# Edits to a minibinder against HapK

The target was the REDY-like protein HapK, from Pseudomonadota.

Target sequence: MSAKTIIVFFNLKSTTDESQYLQWAKESDLPTVNTLSSVSSFEVFKGISIFGQDKPSPWDYFEVIHIDSADAFLNDIQTDEMQKIVEQFQSFAEDAHFIVTENILTA

Starting binder: ESFEKRLERHLRKFIRKLLKKYLKEYEKELKKLPPNSKEAKKIYKKIKKKVAKEAIEEVKKIIEPGSDVIPYIALIVEIIKEELAAQ

Computed backbone of the complex, before any changes:
């Protein structure tokens, strides 16, 4: 099956303490997701600015998740610990978009 | 000695044994590959994930039933990294 890349955009809720989110991401989210057999890499990026403009990023955070297949990833996230990770993410974040993509053009 | 230190020591022994098992299982395949090749790195990643999965289940057996395992996963990952480097 073809590899996919999940690209995630989200903001933190106004009630979320950013340092608590970052600590959680470092200690829980990243370690847990990176143990999944279907996940080849998982990285989190902080939105800074629109390139070439003096404007802040429209999204607080971005994630890039490289997965072996959508089916394998859906199976991997059925564990109790992954269900808790999803609930915890939802407690920190709002307006999250999870976009399934595939790399169709490589230089 | 704290529970956390005893758990770490137990997990280190458990993980060390698992790493030896899987490294032996993939030994033939690894010997065919250049060190640090993309293919070799894929096999090591596969081994790490297999070990992590089993170590997570081991922690579930040790901690109070129904307790959250997530806090221990970072420890497991760090131990795997350290022990694999020591192999």
């Amino acid at each position: 099956m073809s590899a996919k890349t999940i690209i995630v955009f989200f903001n933190l809720k106004s009630t979320t303490d950013e340092s608590q989110y970052l600590q959680w991401a470092k200690e829980s989210d990243l370690p847990t997701v990176n143990t999944l057999s279907s996940v080849s890499s998982f990285e989190v990026f902080k939105g800074i600015s629109i390139f070439g403009q003096d404007k802040p990023s429209p999204w607080d955070y971005f994630e890039v998740i490289h997965i072996d297949s959508a089916d394998a990833f859906l199976n991997d996230i059925q564990t109790d610990e992954m269900q808790k990770i999803v609930e915890q993410f939802q407690s920190f974040a709002e307006d999250a978009h999870f976009i399934v993509t595939e790399n169709i053009l490589t230089a | 000695e704290s529970f956390e230190k005893r758990l770490e020591r137990h997990l280190r022994k458990f993980i060390r044994k698992l790493l030896k098992k899987y490294l032996k299982e993939y030994e033939k395949e690894l010997k065919k590959l250049p060190p640090n090749s993309k293919e070799a790195k894929k096999i090591y990643k596969k081994i790490k994930k297999k070990v992590a999965k089993e170590a997570i289940e081991e922690v579930k057996k040790i901690i109070e039933p129904g307790s959250d395992v997530i806090p221990y996963i970072a420890l497991i990952v760090e131990i795997i990294k350290e022990e694999l480097a020591a192999q």

All structures and binding outcomes here were computed from models of the binder–target complex, and none was measured.

Variant 1. Asp68Gln changed a binder loop residue that formed a salt bridge with target Lys84. In this variant, the binder's predicted hold on the target was far weaker, and no reliable complex emerged. Glutamine can hydrogen bond but carries no charge, so losing the ion pair was the likely cost. The starting design remained the parent sequence.

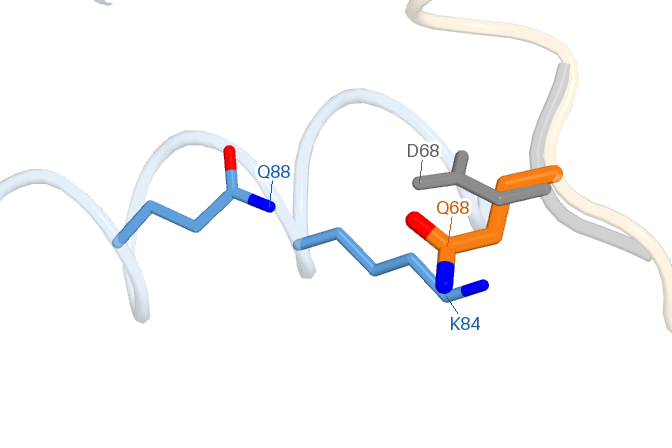
Asp68Gln near target Lys84 and Gln88, overlaid on the parent's pose, with the old side chain gray, the new one orange and target residues blue. Each close-up shows one of several predicted models, with close polar atoms joined by dashes; some don't hold up in repeat predictions, and the text doesn't count them.

Variant 2. Ile70Leu and Val77Ala both lay in the binder's third helix. Ile70 packed against target Ser28, Glu81, Lys84 and Ile85, while Val77 only grazed target Pro31 and Thr35. With both introduced, binding was predicted to weaken greatly, and the binder's placement became uncertain. Leucine branches differently and may have fitted that site poorly, though the smaller alanine could also have contributed. Neither edit was kept.

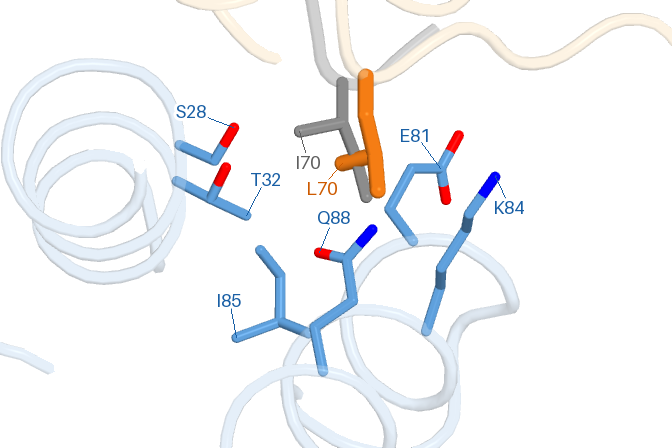
Ile70Leu among target Ser28, Glu81, Lys84 and Ile85.

Variant 3. Lys45Arg, in the second helix, was paired with Val77Gln. Lys45 hydrogen bonded to the backbone of target Ser40, and Val77 sat at the margin of Pro31 and Thr35. Introduced into the parent sequence, the pair produced a predicted gain in binding. Arg45 packed against Ser40 and formed a salt bridge with the target's Asp68, while Gln77 lay against Pro31 and hydrogen bonded to its backbone. Binder Lys49 and Ile56 also met target Thr35. Either arginine's longer reach or glutamine's amide could have accounted for the gain. This became the parent sequence.

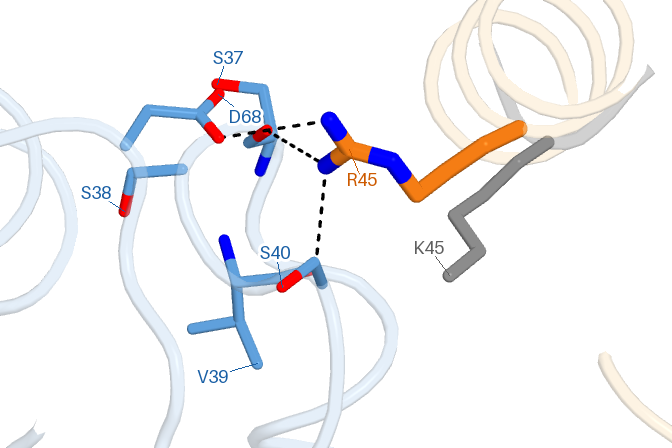
Lys45Arg beside target Ser40 and Asp68.

Variant 4. Arg45Lys and Gln77Pro replaced the residues contacting target Ser40 and Asp68, and target Pro31, respectively. The modelled grip on the target was much weaker, with no convincing docking. Lysine had been tolerated at 45 in the starting design, so I would suspect the proline, which lacks a backbone NH and tends to disrupt helices. Both edits were dropped.

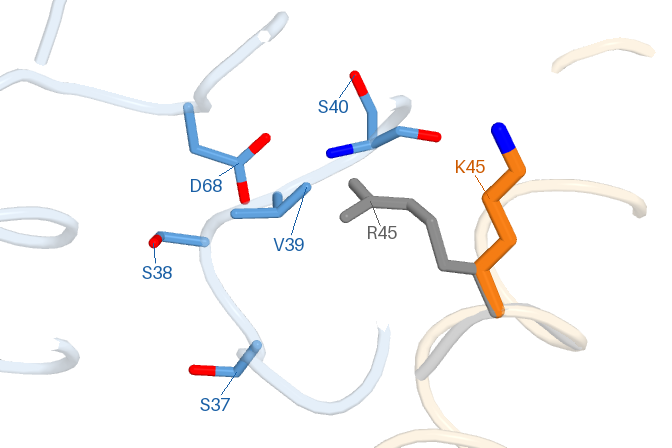
Arg45Lys near target Ser40 and Asp68, overlaid on the parent's pose.

Variant 5. Arg45Glu changed the partner of target Asp68, and Lys49Pro replaced a second-helix lysine that hydrogen bonded to the backbone of target Asn34, Leu36 and Val39 and packed along Thr35 to Ser37. With these edits, binding was expected to fall sharply, and no dependable pose was found. Charge repulsion from Asp68 or a proline-distorted helix could each have been enough. The parent sequence stood.

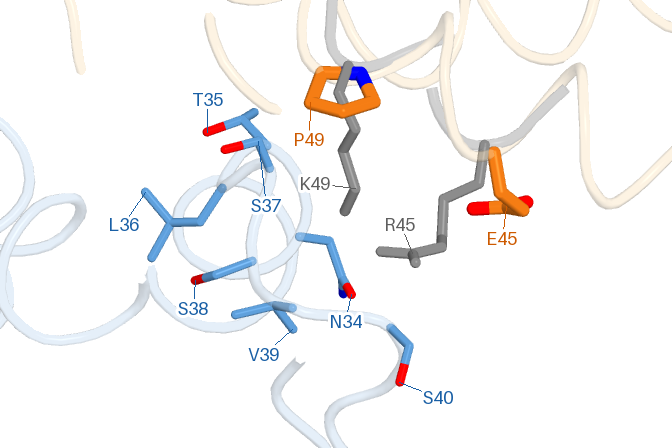
Lys49Pro and Arg45Glu along target Asn34 to Ser40, overlaid on the parent's pose.

Variant 6. Ile73Glu altered a third-helix residue resting on target Pro31 and Thr32. Placed in the parent sequence, it produced a large predicted loss in binding and left the complex ill defined. A carboxylate was probably costly to bury against that largely nonpolar surface, particularly with target Glu81 nearby. The edit was discarded.

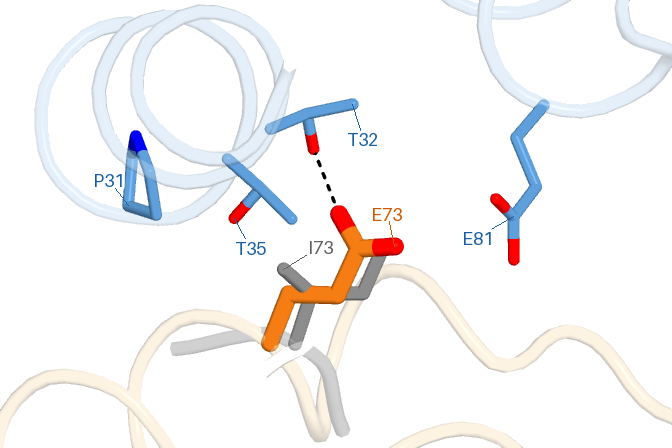
Ile73Glu near target Pro31, Thr32 and Glu81.

Variant 7. Arg45His and Lys49Arg changed the salt bridge partner of target Asp68 and the lysine bonded to the backbone of target Asn34, Leu36 and Val39. In this variant, the computed hold was far weaker and the binding mode unresolved. Histidine is short and mostly neutral, so it was unlikely to maintain the bridge, and arginine may have been too bulky at 49. Neither went forward.

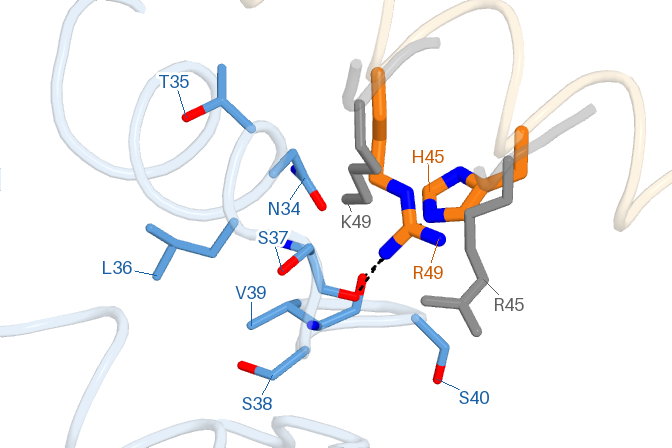
Lys49Arg and Arg45His facing target Asn34 to Ser40.

Variant 8. Asp68Ser replaced the binder aspartate that lay against and paired with target Lys84, and Gln77His replaced the amide bonded to target Pro31. Once both were introduced, predicted binding weakened greatly, without a trustworthy pose. The lost charge at 68 echoed variant 1, although a rigid ring at 77 may have added to the damage. The parent sequence was unchanged.

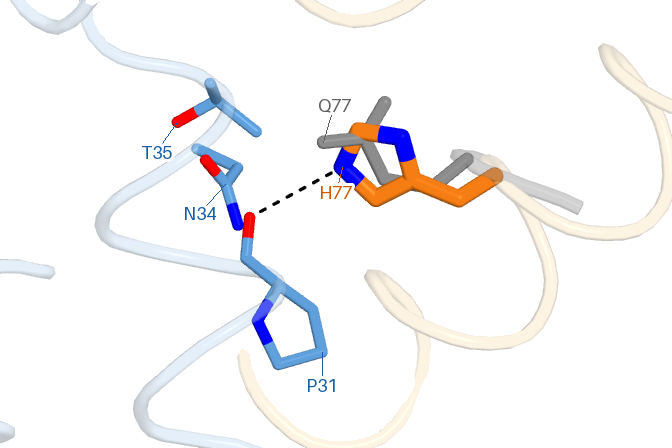
Gln77His near target Pro31, Asn34 and Thr35.

Variant 9. Asp68Tyr and Ile73Ser changed the binder residues touching target Lys84 and target Pro31 and Thr32, respectively. Together they produced a steep drop in predicted binding, and the binder could not be placed with confidence. One removed a charge and the other a hydrophobic side chain, each at a position already sensitive to a single edit, so both plausibly mattered. Both were set aside.

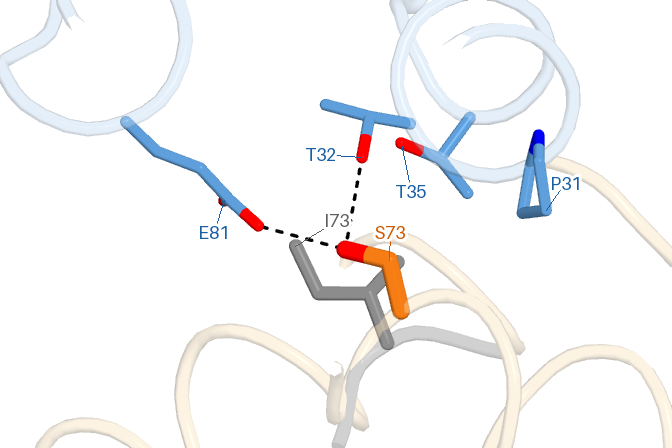
Ile73Ser beside target Pro31 and Thr32.

Variant 10. Arg45Ser and Lys49Leu replaced the long, basic side chains reaching target Asp68 and the Asn34 to Val39 backbone. The binder's modelled hold was much weaker, and no credible complex formed. Serine was presumably too short to reach Asp68, while leucine offered bulk without hydrogen bonds to a polar stretch of backbone. Neither edit was retained.

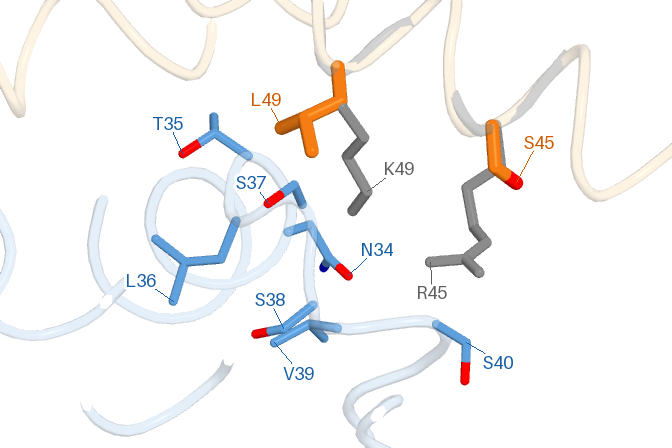
Lys49Leu and Arg45Ser along target Asn34 to Ser40, overlaid on the parent's pose.

Variant 11. Lys49His and Ile70Arg altered the lysine lying along target Asn34 to Val39 and the isoleucine set among target Ser28, Glu81, Lys84 and Ile85. With this pair, binding was predicted to deteriorate severely, and the docking was unreliable. Arginine would have put a large cation into a close-packed site beside Lys84, and histidine may have crowded the target loop. The parent sequence stayed.

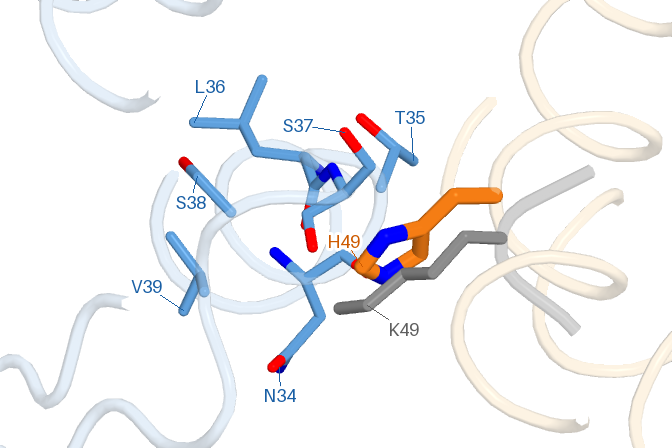
Lys49His against target Asn34 to Val39.

Variant 12. Lys49Ala and Ile73Val shortened the side chains contacting the target's Asn34 to Val39 stretch and its Pro31 and Thr32. Introduced into the parent sequence, they produced essentially no net change in predicted binding. Ala49 touched only Ser37, and Val73 only Pro31. Binder Gln77 gained a hydrogen bond to the backbone of target Asn34, binder Ile56 moved from target Thr35 to Glu81, and binder Glu57 came near that same acid. The lysine's hydrogen bonds thus seemed dispensable, perhaps because the interface could resettle around a small residue. The edits were not adopted.

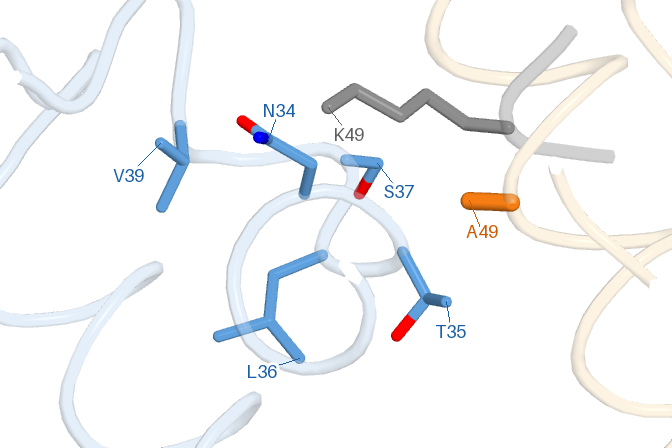
Lys49Ala near target Ser37 and its neighbours.

Variant 13. Lys49Arg and Ile70Leu conservatively replaced the residues contacting target Asn34 to Val39 and target Ser28, Glu81, Lys84 and Ile85. In this variant, the predicted hold was far weaker, with no well-supported pose. Each edit had appeared in an earlier large loss, but neither was tried alone. Since both preserved chemical character, shape was the likelier problem. Both were dropped.

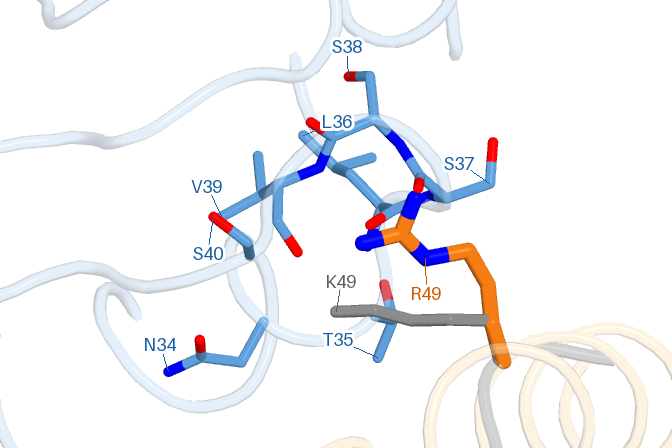
Lys49Arg along target Asn34 to Ser40, overlaid on the parent's pose.

Variant 14. Lys49Ser alone replaced the lysine bonded to the backbone of target Asn34, Leu36 and Val39. With it introduced, binding was predicted to improve. Ser49 hydrogen bonded to the backbone of target Thr35 and Ser37 and nestled against Ser37. Binder Arg45 now touched target Val39, and binder Gln77 bonded to the backbone of target Asn34. As in variant 12, binder Ile56 left target Thr35 and binder Glu57 approached target Glu81. Serine probably combined alanine's compactness with a hydroxyl suited to the exposed backbone. This became the parent sequence.

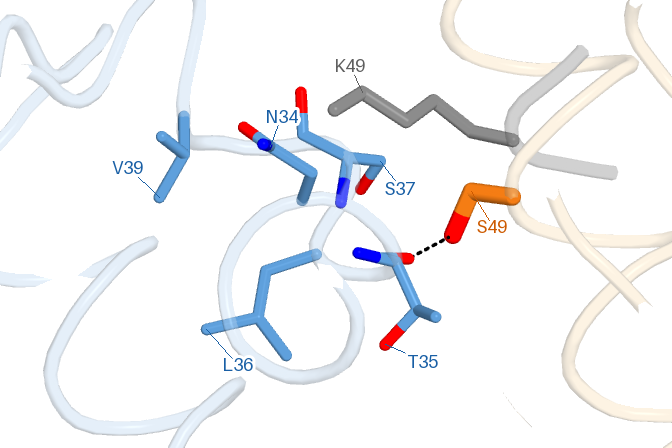
Lys49Ser beside target Thr35 and Ser37.

Variant 15. Asp68Arg reversed the charge of the binder residue paired with target Lys84, and Ala74Tyr enlarged a third-helix residue resting on target Pro31. Added to the parent sequence, they produced a large loss in computed binding. Tyr74 packed against target Glu27 and Pro31, but Arg68 put a positive charge close to Lys84. That repulsion was the likelier cause, although the tyrosine's effect could not be separated. Neither was carried forward.

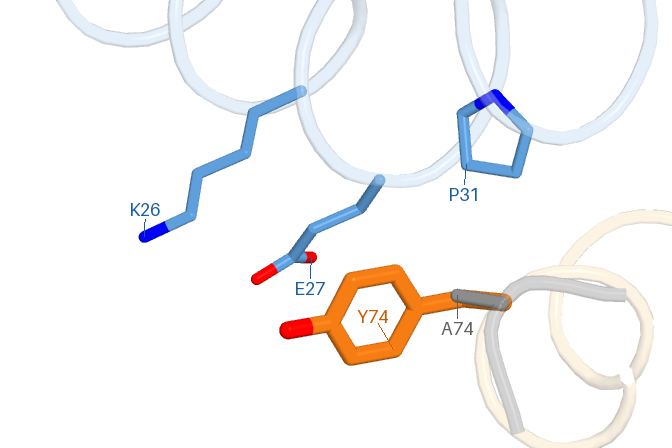
Ala74Tyr near target Lys26, Glu27 and Pro31.

Variant 16. Arg45Tyr was combined with Gln77Met. Arg45 bridged to target Asp68, hydrogen bonded to the Ser37 backbone and packed against Val39 and Ser40, while Gln77 bonded to the backbone of target Pro31 and Asn34. The variant's predicted grip was far weaker. Tyr45 kept only the Ser40 contact, and Met77 lay against Asn34 and Thr35. Both positions had lost their polar interactions, but since the starting valine made none at 77, I would lean toward position 45 as the cause. The parent sequence stood.

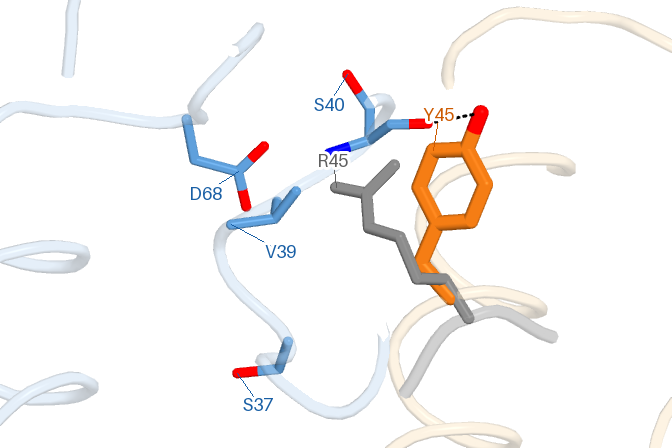
Arg45Tyr near target Ser37, Val39, Ser40 and Asp68.

Variant 17. Ala74Lys and Gln77Val changed the alanine resting on target Pro31 and the glutamine bonded to the backbone of target Pro31 and Asn34. With both introduced, binding was expected to improve. Lys74 packed against target Glu27 and Pro31 and formed a salt bridge with Glu27, while Val77 simply packed against Pro31. Binder Ile56 and Ile73 met target Glu81, binder Lys42 touched target Asp68, and binder Ser49 lost its hydrogen bond to target Ser37. The new ion pair was a plausible source of the gain, though neither edit was isolated. Both were kept.

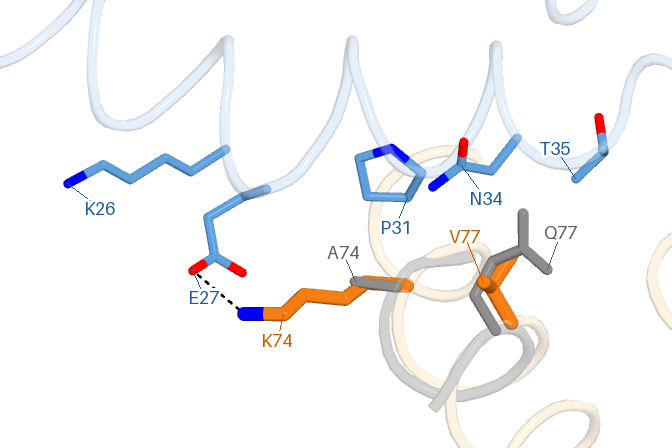
Gln77Val and Ala74Lys near target Glu27, Pro31 and Asn34.

Variant 17 was the best design overall, with a confidently modelled interface and far better predicted binding than the start. It carried Lys45Arg, Lys49Ser and Ala74Lys, with position 77 back at valine.

Final binder: ESFEKRLERHLRKFIRKLLKKYLKEYEKELKKLPPNSKEAKKIYRKIKSKVAKEAIEEVKKIIEPGSDVIPYIKLIVEIIKEELAAQ

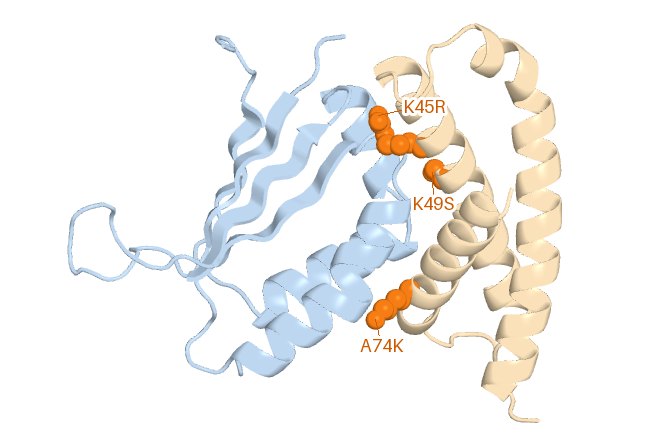
The final complex, with the target pale blue, the binder pale orange and side chains differing from the start as orange spheres.

Against this target, the predictions favored a hydrophobic centre flanked by complementary charges. Binder Ile70 filled the site between target Ser28, Glu81, Lys84 and Ile85, and binder Ile73 and Val77 covered target Pro31. No variant replacing Ile70 held up, though all carried a second edit. Position 73 appeared to need a nonpolar side chain, while 77 accepted valine or glutamine.

At the edges, the models favored Arg45 opposite target Asp68 and Lys74 opposite target Glu27, with binder Lys60 pairing with target Glu81. Position 49 did best as a small hydrogen-bonding serine against the target backbone around Thr35. The binder's Asp68 also seemed worth keeping: every variant replacing it lost heavily in predicted binding, although its bridge to target Lys84 was not among the final contacts.

The predictions argued against prolines in the contact helices, polar residues at 73, bulky replacements at 49 and loss of the positive charge at 45. They also disfavored like charges facing target Asp68 or Lys84, although binder Glu57 was tolerated near target Glu81.